# Shaping a nanobody against a DUF86 protein

The target is a DUF86 domain-containing protein from Planctomycetota. The site spans several helices and their adjoining loops, with both charged and hydrophobic side chains.

Target sequence: MPRDRSDFKYVWDMLEAAKVVTSLTATKTLAEYEADIALRYAVERGVEIIGEAARGVSDDFREKHHNIPWSAIIATRHIIAHEYGDLQHDKLWRIATTHIPSLMTQLEAIIATNPPPRSN

Starting nanobody: QVQLQESGGGLVQPGGSLRLSCAASGDTKNIQRIGWYRQAPGHQRELVAVKADYGPPKYTESVKGRFTISRDNARKMVYLQMNSLKPEDTAVYYCNAEYEDVINGVWVKRDYWGQGTQVTVSS

Computed backbone of the complex, before any changes:
């Protein structure tokens, strides 16, 4: 069904962005993150991509996987846009280093039980 | 915090109707999924009906066509209209709300439950 294929595309997009965010932060400290504007922009964009992809996932799919906090994931971009500077950085850092790896594990499990079609 | 209070349970004959109500109070703006579960003696608690934020209602197969869930966000109420009731619908019915928020860099996800309301279908 086209809807089901779209859902797994969005889940794949979320997973790939989560891997990038995790890779970018894995060897860094909060202090290094706060001092490095390029790293902050990359993480901000990665988190934004995760949220944008999550918005594309159908309601049926979200209900099937309602253990994933879809609304909190989508709402995370408000940290990027609405709160004051330095407090925003430490809050986004916390999401990127603690919640994104956990989300990555959940998305990997979904993909493992519904692997993408074989590519030729 | 979210608090849930059910009402509307009771004794009804087969074929009859009941309307269950769930009043939500507290931080209700972040409730993303709300619905009804039921538990008969000696059975596991099972989903009956649920309404997620923007999706259509979902129902367990045994109640489709007979039960209707509706949500009044302005009054912070959720209803379960139960028609064509059968003895096998006898159970304690629980309101459940799933809450999600982003607070201080934490993805918060919590479940809240009411105390339950008894529905008994017998002649």

All structures and binding outcomes here come from a model, and none has been measured. Numbering runs sequentially along each chain, not by an antibody scheme. Edits are always in the binder, and each mutant is built on and compared with the incumbent, the best design so far.

## Mutant 1

In CDR3, Gly105 goes to Gln and Trp107 to Glu. The glycine grazes target Lys91, Arg94, Ile95 and His99. The tryptophan lies against target Ala72, Ile73, Ile95, His99, Ile100 and Leu103 and hydrogen-bonds to Thr76.

Predicted affinity falls sharply, and no reliable pose emerges. Putting a carboxylate among those hydrocarbon side chains is probably costly, though the two edits cannot be separated.

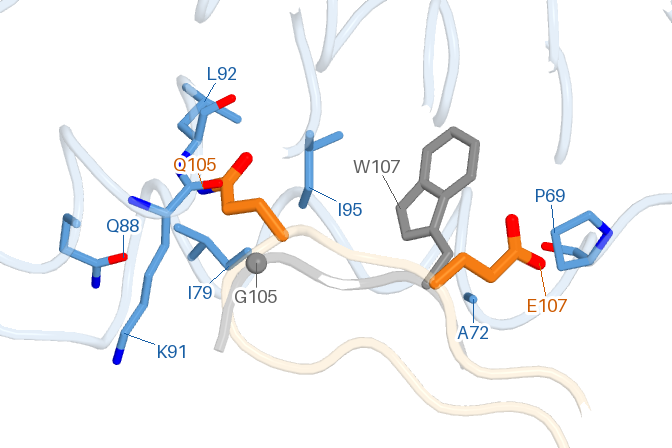
Trp107 to Glu and Gly105 to Gln on the earlier pose, with old side chains gray, new ones orange, and target residues, including Ala72, Lys91 and Ile95, blue. Throughout, dashed lines are the polar contacts of just the one model drawn; the discussion ignores those that don't recur across predictions.

## Mutant 2

Tyr54 to Arg changes a CDR2 residue that only brushes target Asp59.

The mutant is predicted to bind better and becomes the incumbent. Arg54 forms a salt bridge with that aspartate, which apparently outweighs having the positive charge of target Arg62 nearby.

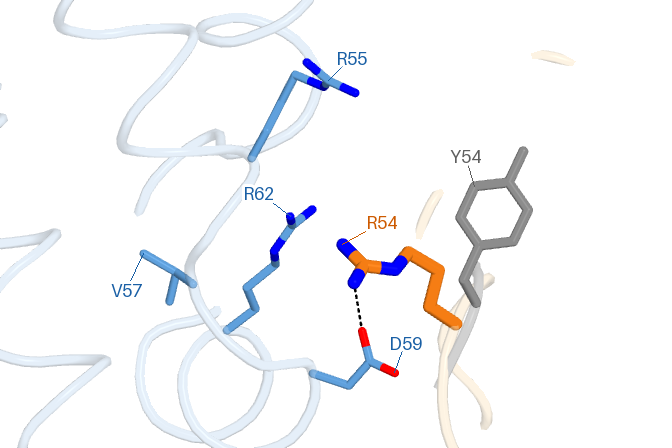
Tyr54 to Arg, beside target Asp59 and Arg62.

## Mutant 3

Glu100 goes to Asp and Asn104 to Leu, both in CDR3. The glutamate rests on target Pro69 and Ser71 and hydrogen-bonds to the backbone of Ser71 and Ala72. The asparagine contacts target Lys91 and has a backbone hydrogen bond with Arg94.

The modelled interaction gets much weaker, with no dependable placement. Aspartate may be too short to reach the target backbone, but the leucine could also contribute.

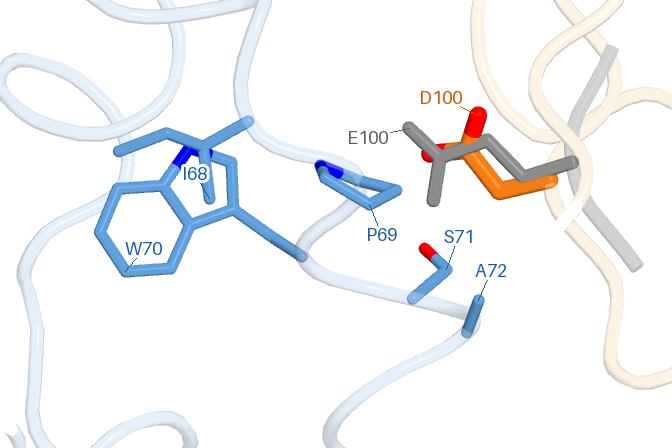
Glu100 to Asp, with target Pro69, Ser71 and Ala72.

## Mutant 4

Val102 to Phe is paired with Gly105 to Asn. The CDR3 valine sits against target Ala72, while the glycine skims the helix carrying target Ile95.

Together they are expected to reduce affinity greatly. The nanobody has no settled position, so crowding by the phenyl ring is only a guess.

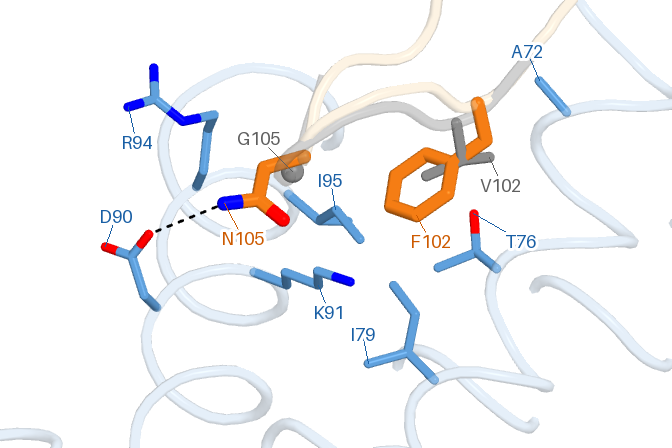
Val102 to Phe and Gly105 to Asn, near target Ala72, Thr76 and Ile95.

## Mutant 5

The edits are Gln32 to Gly, Val50 to Leu and Gly105 to Lys. In CDR1, Gln32 touches and hydrogen-bonds to target Ser71. In CDR2, Val50 just reaches target Glu63, and the glycine's contacts are similarly light.

Predicted affinity drops steeply. Without a trustworthy pose, the contacts cannot tell us which edit is responsible.

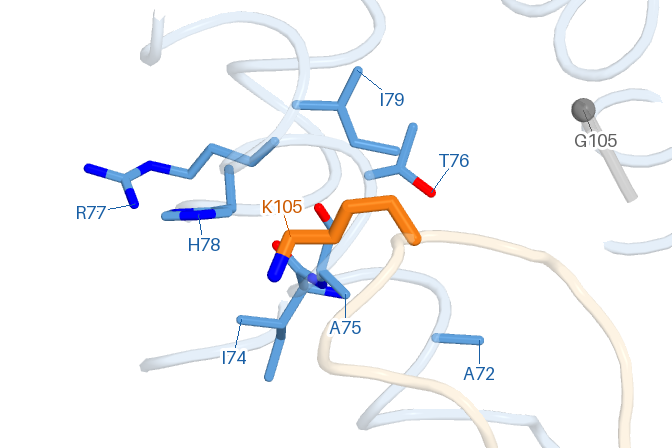
Gly105 to Lys on the earlier pose, with target Ala75, Thr76 and Ile79.

## Mutant 6

Arg33 goes to Asn and Trp107 to Thr. The CDR1 arginine lies against target Glu63 and His66, forming a salt bridge with the former, and the tryptophan occupies the hydrophobic patch around target Ile73 and Ile95.

This pair is predicted to bind far worse, and no convincing complex forms. Asparagine lacks the charge and threonine covers much less surface than an indole, so either could explain it.

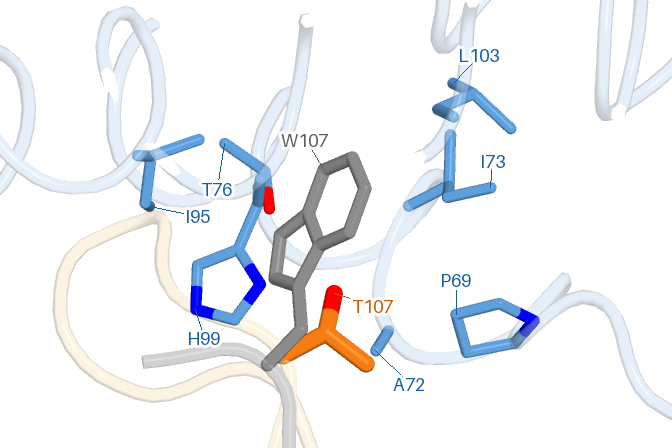
Trp107 to Thr on the earlier pose, with target Ile73, Thr76 and Ile95.

## Mutant 7

Here Arg54 goes to Leu, Glu98 to Met and Gly105 to Glu. The arginine pairs with target Asp59, the CDR3 glutamate touches and hydrogen-bonds to target His66, and the glycine lies near target Lys91.

The modelled interaction weakens greatly, leaving the pose uncertain. Replacing polar partners with nonpolar side chains is a plausible cause, as is the new charge at position 105.

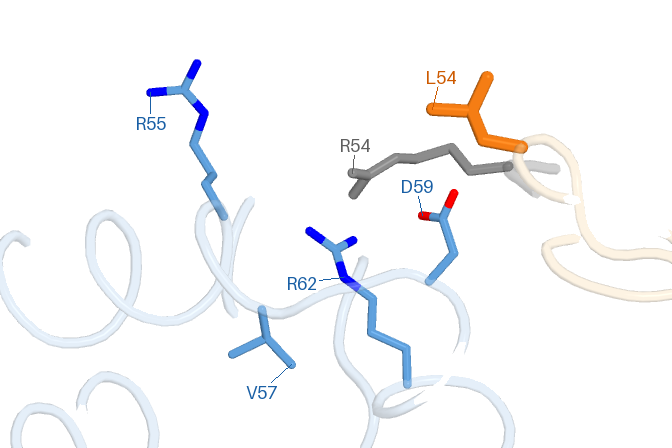
Arg54 to Leu on the earlier pose, near target Asp59 and Arg62.

## Mutant 8

Gln32 to Asn and Glu98 to Asp shorten the side chains that hydrogen-bond to target Ser71 and His66, respectively. With them, Glu100 to Met replaces the carboxylate facing the target backbone at Ser71 and Ala72.

A large fall in predicted affinity follows, with no well-defined binding mode. These hydrogen bonds may depend on reach as well as on polarity.

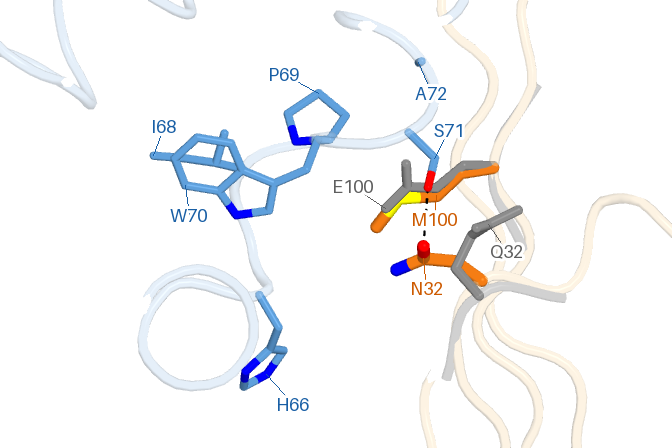
Glu100 to Met and Gln32 to Asn, around target Pro69, Ser71 and Ala72.

## Mutant 9

Asn104 goes to Asp and Val106 to Thr. The asparagine meets target Lys91 and Arg94, while the valine makes glancing contact with target Arg94, Ile95 and His99.

Predicted affinity is essentially unchanged, so the incumbent stays. Both new residues keep the old contacts, probably because each has nearly the shape of its predecessor.

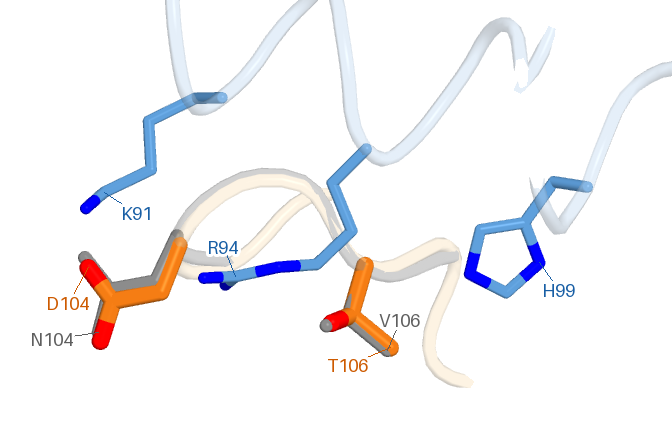
Asn104 to Asp and Val106 to Thr, with target Lys91, Arg94 and His99.

## Mutant 10

Ala52 to Ser and Gly55 to Val, in CDR2, accompany Asn104 to Asp. The alanine grazes target Glu63, the glycine has a backbone hydrogen bond with target Asp59, and the asparagine contacts target Lys91 and Arg94.

The modelled interaction gets stronger, and all three edits carry forward. Ser52 hydrogen-bonds to target Glu63, Val55 leans on target Asp59, and Asp104 keeps the backbone bond with target Arg94. Binder Gln32 loses its hydrogen bond to target Ser71, and binder Lys58 its salt bridge with target Asp60. Since Asp104 made no evident difference in mutant 9, the CDR2 pair is the likelier source of the gain.

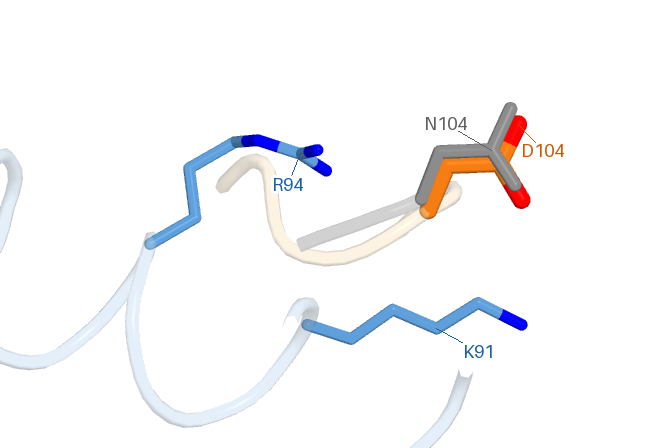
Asn104 to Asp, beside target Lys91 and Arg94.

## Mutant 11

Ser52 goes to Asp and Gly105 to Asp. The serine hydrogen-bonds to target Glu63, and the glycine lightly touches target Lys91 and Ile95.

This combination is expected to reduce affinity substantially. Asp105 contacts target Lys91, while Asp52 lies against target Glu63 without the hydrogen bond. Binder Arg33 loses its packing on that glutamate too. Repulsion between the neighbouring carboxylates is a likely contributor.

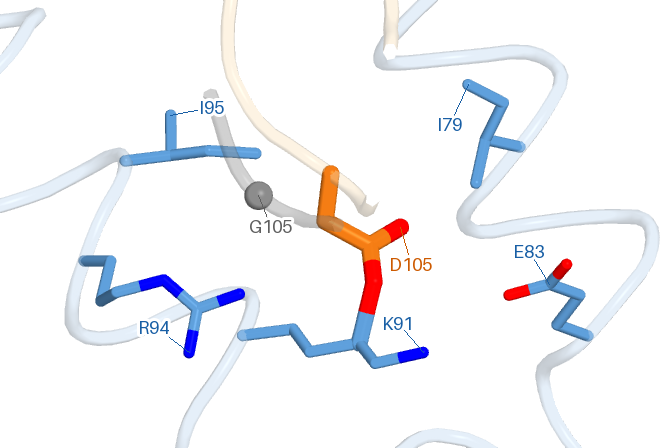
Gly105 to Asp, with target Lys91, Arg94 and Ile95.

## Mutant 12

CDR3 takes Glu100 to Phe, Val102 to Met and Trp107 to Ala. In the incumbent, the glutamate hydrogen-bonds to the backbone of target Trp70, Ser71 and Ala72, the valine touches target Ala72, and the tryptophan covers the hydrophobic patch.

The mutant is predicted to bind much worse and cannot be placed reliably. Removing both the carboxylate and the indole probably leaves the loop with little hold.

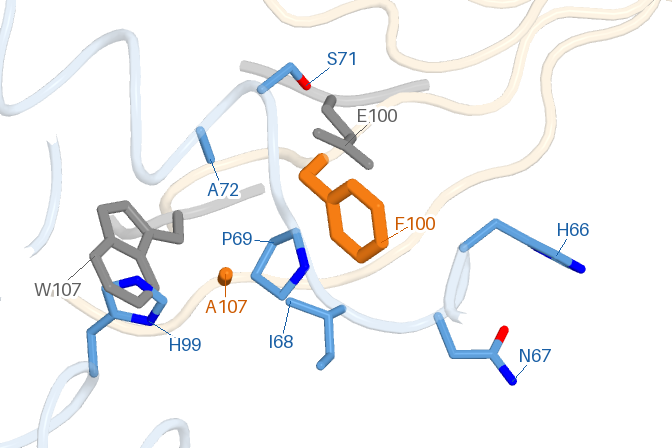
Trp107 to Ala and Glu100 to Phe, near target Pro69, Ser71 and His99.

## Mutant 13

Glu98 to Asp and Val102 to Ala trim the residues that contact target His66 and Ala72, respectively.

Predicted affinity falls a long way, even though binder Gln32 regains its hydrogen bond to target Ser71. Ala102 still touches target Ala72, but Asp98 scarcely reaches the histidine and loses the hydrogen bond. That points toward the shortened acid, without excluding a cost from the alanine.

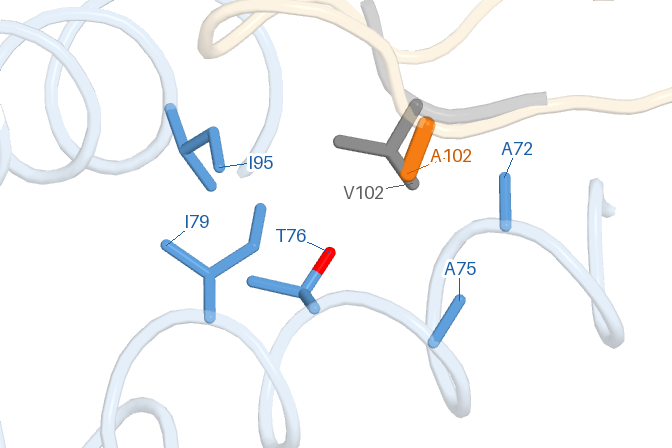
Val102 to Ala, with target Ala72, Ala75 and Thr76.

## Mutant 14

Trp107 to Tyr is the only edit, exchanging the aromatic group that spans the hydrophobic patch and hydrogen-bonds to target Thr76.

The modelled interaction becomes far weaker. Tyrosine keeps the hydrogen bonds with target Thr76 and His99 and much of the packing, but no longer reaches target Ile100 or Leu103. Binder Glu100 also loses its bond to target Ala72, and binder Lys109 its contact with target Pro69. The patch appears to need the full breadth of the indole.

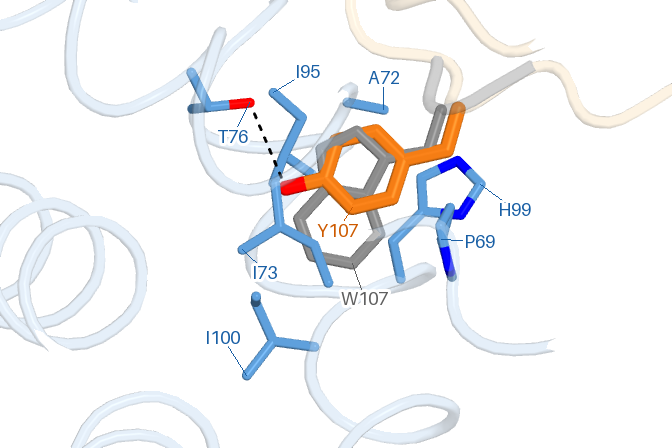
Trp107 to Tyr, among target Ile73, Thr76, His99 and Ile100.

## Mutant 15

Asp53 goes to Lys and Val102 to Leu. The CDR2 aspartate has no consistent partner, and the valine rests on target Ala72.

Predicted affinity rises, making this the incumbent. Leu102 reaches along the helix to target Ala75, Thr76 and Ile79, while Lys53 just brushes target Asp59. Binder Glu100 loses its bond to target Ala72. Broader packing could explain the gain, as could reversing a charge near an acidic surface.

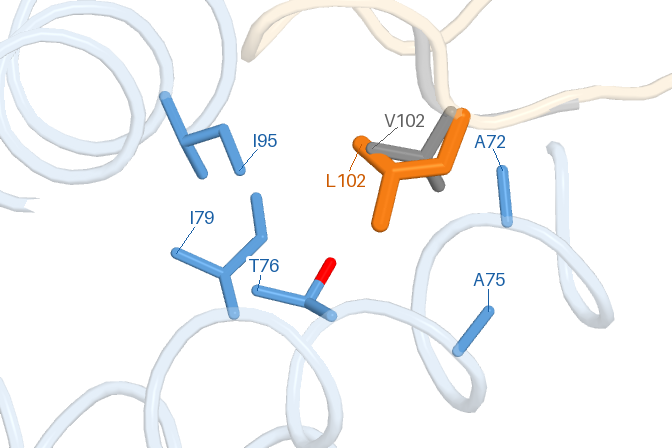
Val102 to Leu, with target Ala72, Ala75, Thr76 and Ile79.

## Mutant 16

Gly105 to Glu comes with Lys109 to Tyr. The glycine makes only light contact near target Ile95. The CDR3 lysine hydrogen-bonds to the backbone of target His66 and lies along Asn67 and Pro69.

The edits are expected to reduce affinity sharply, and the pose is unresolved. Losing the lysine's amine may matter, though Glu105 also appeared in mutant 7 and could share the blame.

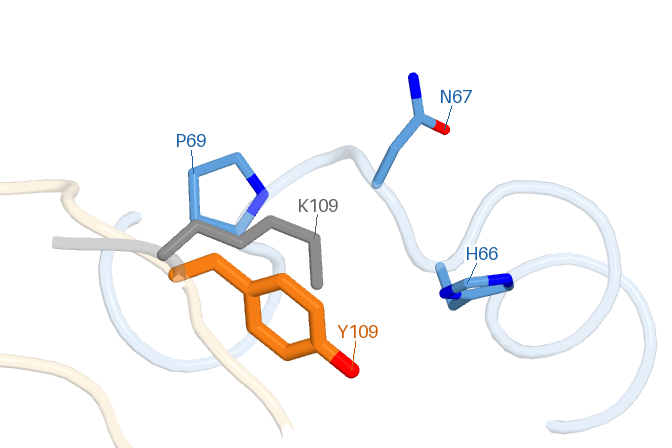
Lys109 to Tyr, beside target His66, Asn67 and Pro69.

## Mutant 17

Ile103 goes to Arg and Gly105 to Leu. The isoleucine makes no lasting contact, and the glycine skims target Lys91, Arg94, Ile95 and His99.

This mutant is predicted to bind better and replaces the incumbent. Arg103 forms a salt bridge with target Glu83. Leu105 settles against target Thr76, Lys91 and Ile95 and has a backbone hydrogen bond with Arg94. Nearby, binder Trp107 gains target Val47, binder Glu100 recovers its bond to target Ala72, and binder Leu102 trades target Thr76 and Ile79 for Ser71.

Position 105 evidently has room for a side chain. Its earlier replacements were all polar or charged, so it may prefer hydrocarbon, but no edit there was tested alone.

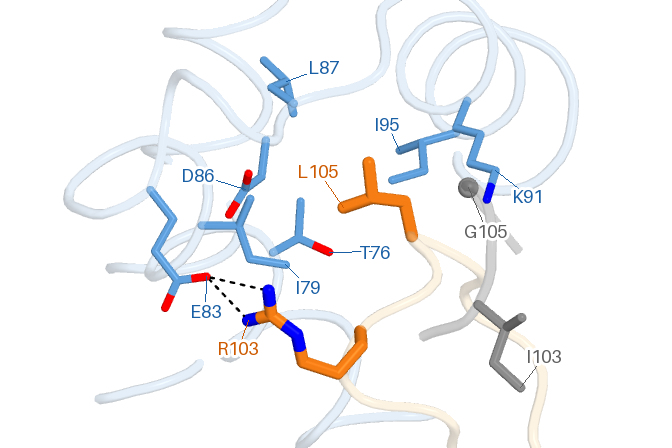
Gly105 to Leu and Ile103 to Arg, with target Thr76, Glu83, Lys91 and Ile95.

## Mutant 18

Arg33 goes to Ser and Leu102 to Tyr. The arginine pairs with target Glu63 and touches His66, while the leucine lies on target Ser71 and Ala75.

Predicted affinity drops heavily, and the incumbent stands. Tyr102 keeps the leucine's contacts and adds target Ala72, but Ser33 finds no stable partner. The lost salt bridge is the more visible explanation, although the aromatic ring may also carry a cost.

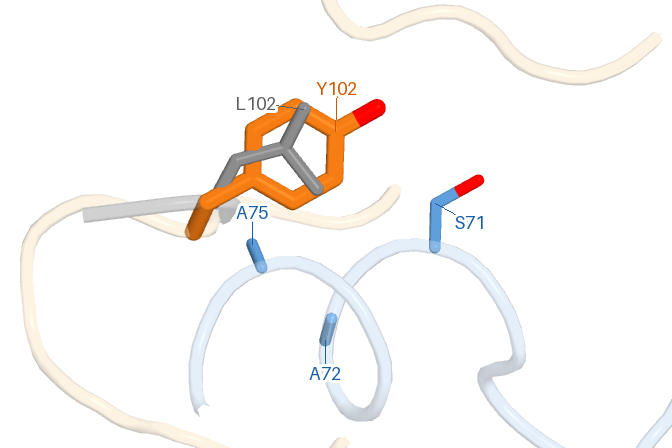
Leu102 to Tyr, with target Ser71, Ala72 and Ala75.

## What this target wants

The best design is mutant 17, predicted to bind far better than the start, with a confidently modelled interface. It carries Ala52 to Ser, Asp53 to Lys, Tyr54 to Arg, Gly55 to Val, Val102 to Leu, Ile103 to Arg, Asn104 to Asp and Gly105 to Leu.

Final nanobody: QVQLQESGGGLVQPGGSLRLSCAASGDTKNIQRIGWYRQAPGHQRELVAVKSKRVPPKYTESVKGRFTISRDNARKMVYLQMNSLKPEDTAVYYCNAEYEDLRDLVWVKRDYWGQGTQVTVSS

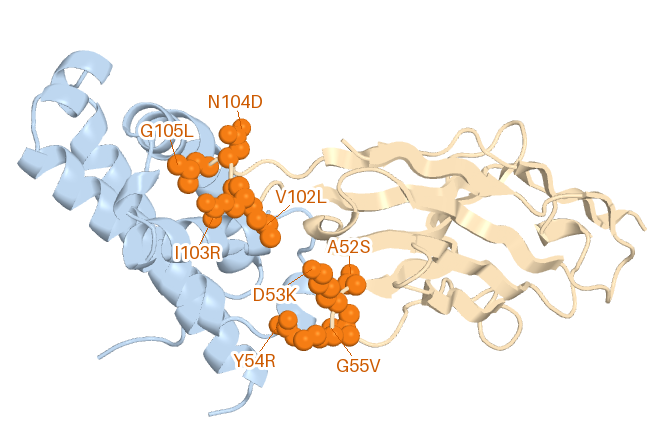
The whole final complex, with the target pale blue, the binder pale orange, and side chains that differ from the start as orange spheres.

The predictions favor a hydrophobic core built on CDR3. Binder Trp107 covers the patch around target Ile73, Ile95, Ile100 and Leu103 while hydrogen-bonding to Thr76, and leucines at binder positions 102 and 105 extend the packing.

Around that core, they favor long polar side chains: binder Glu98 and Lys109 for target His66, and binder Glu100 for the target backbone at Ser71 and Ala72. Charges are complementary, with binder Arg33, Arg54 and Arg103 meeting target Glu63, Asp59 and Glu83, respectively, and binder Asp104 pairing with target Lys91 in the final model. A small hydroxyl at binder position 52 also suits target Glu63.

The clearest thing to avoid is a smaller residue at binder position 107, even tyrosine. With less certainty, because the edits came in groups, the predictions also disfavor these binder changes: shortening Glu98 or Glu100, removing Arg33 or Lys109, an acid at 52, an aromatic ring at 102, and a polar or charged side chain at 105.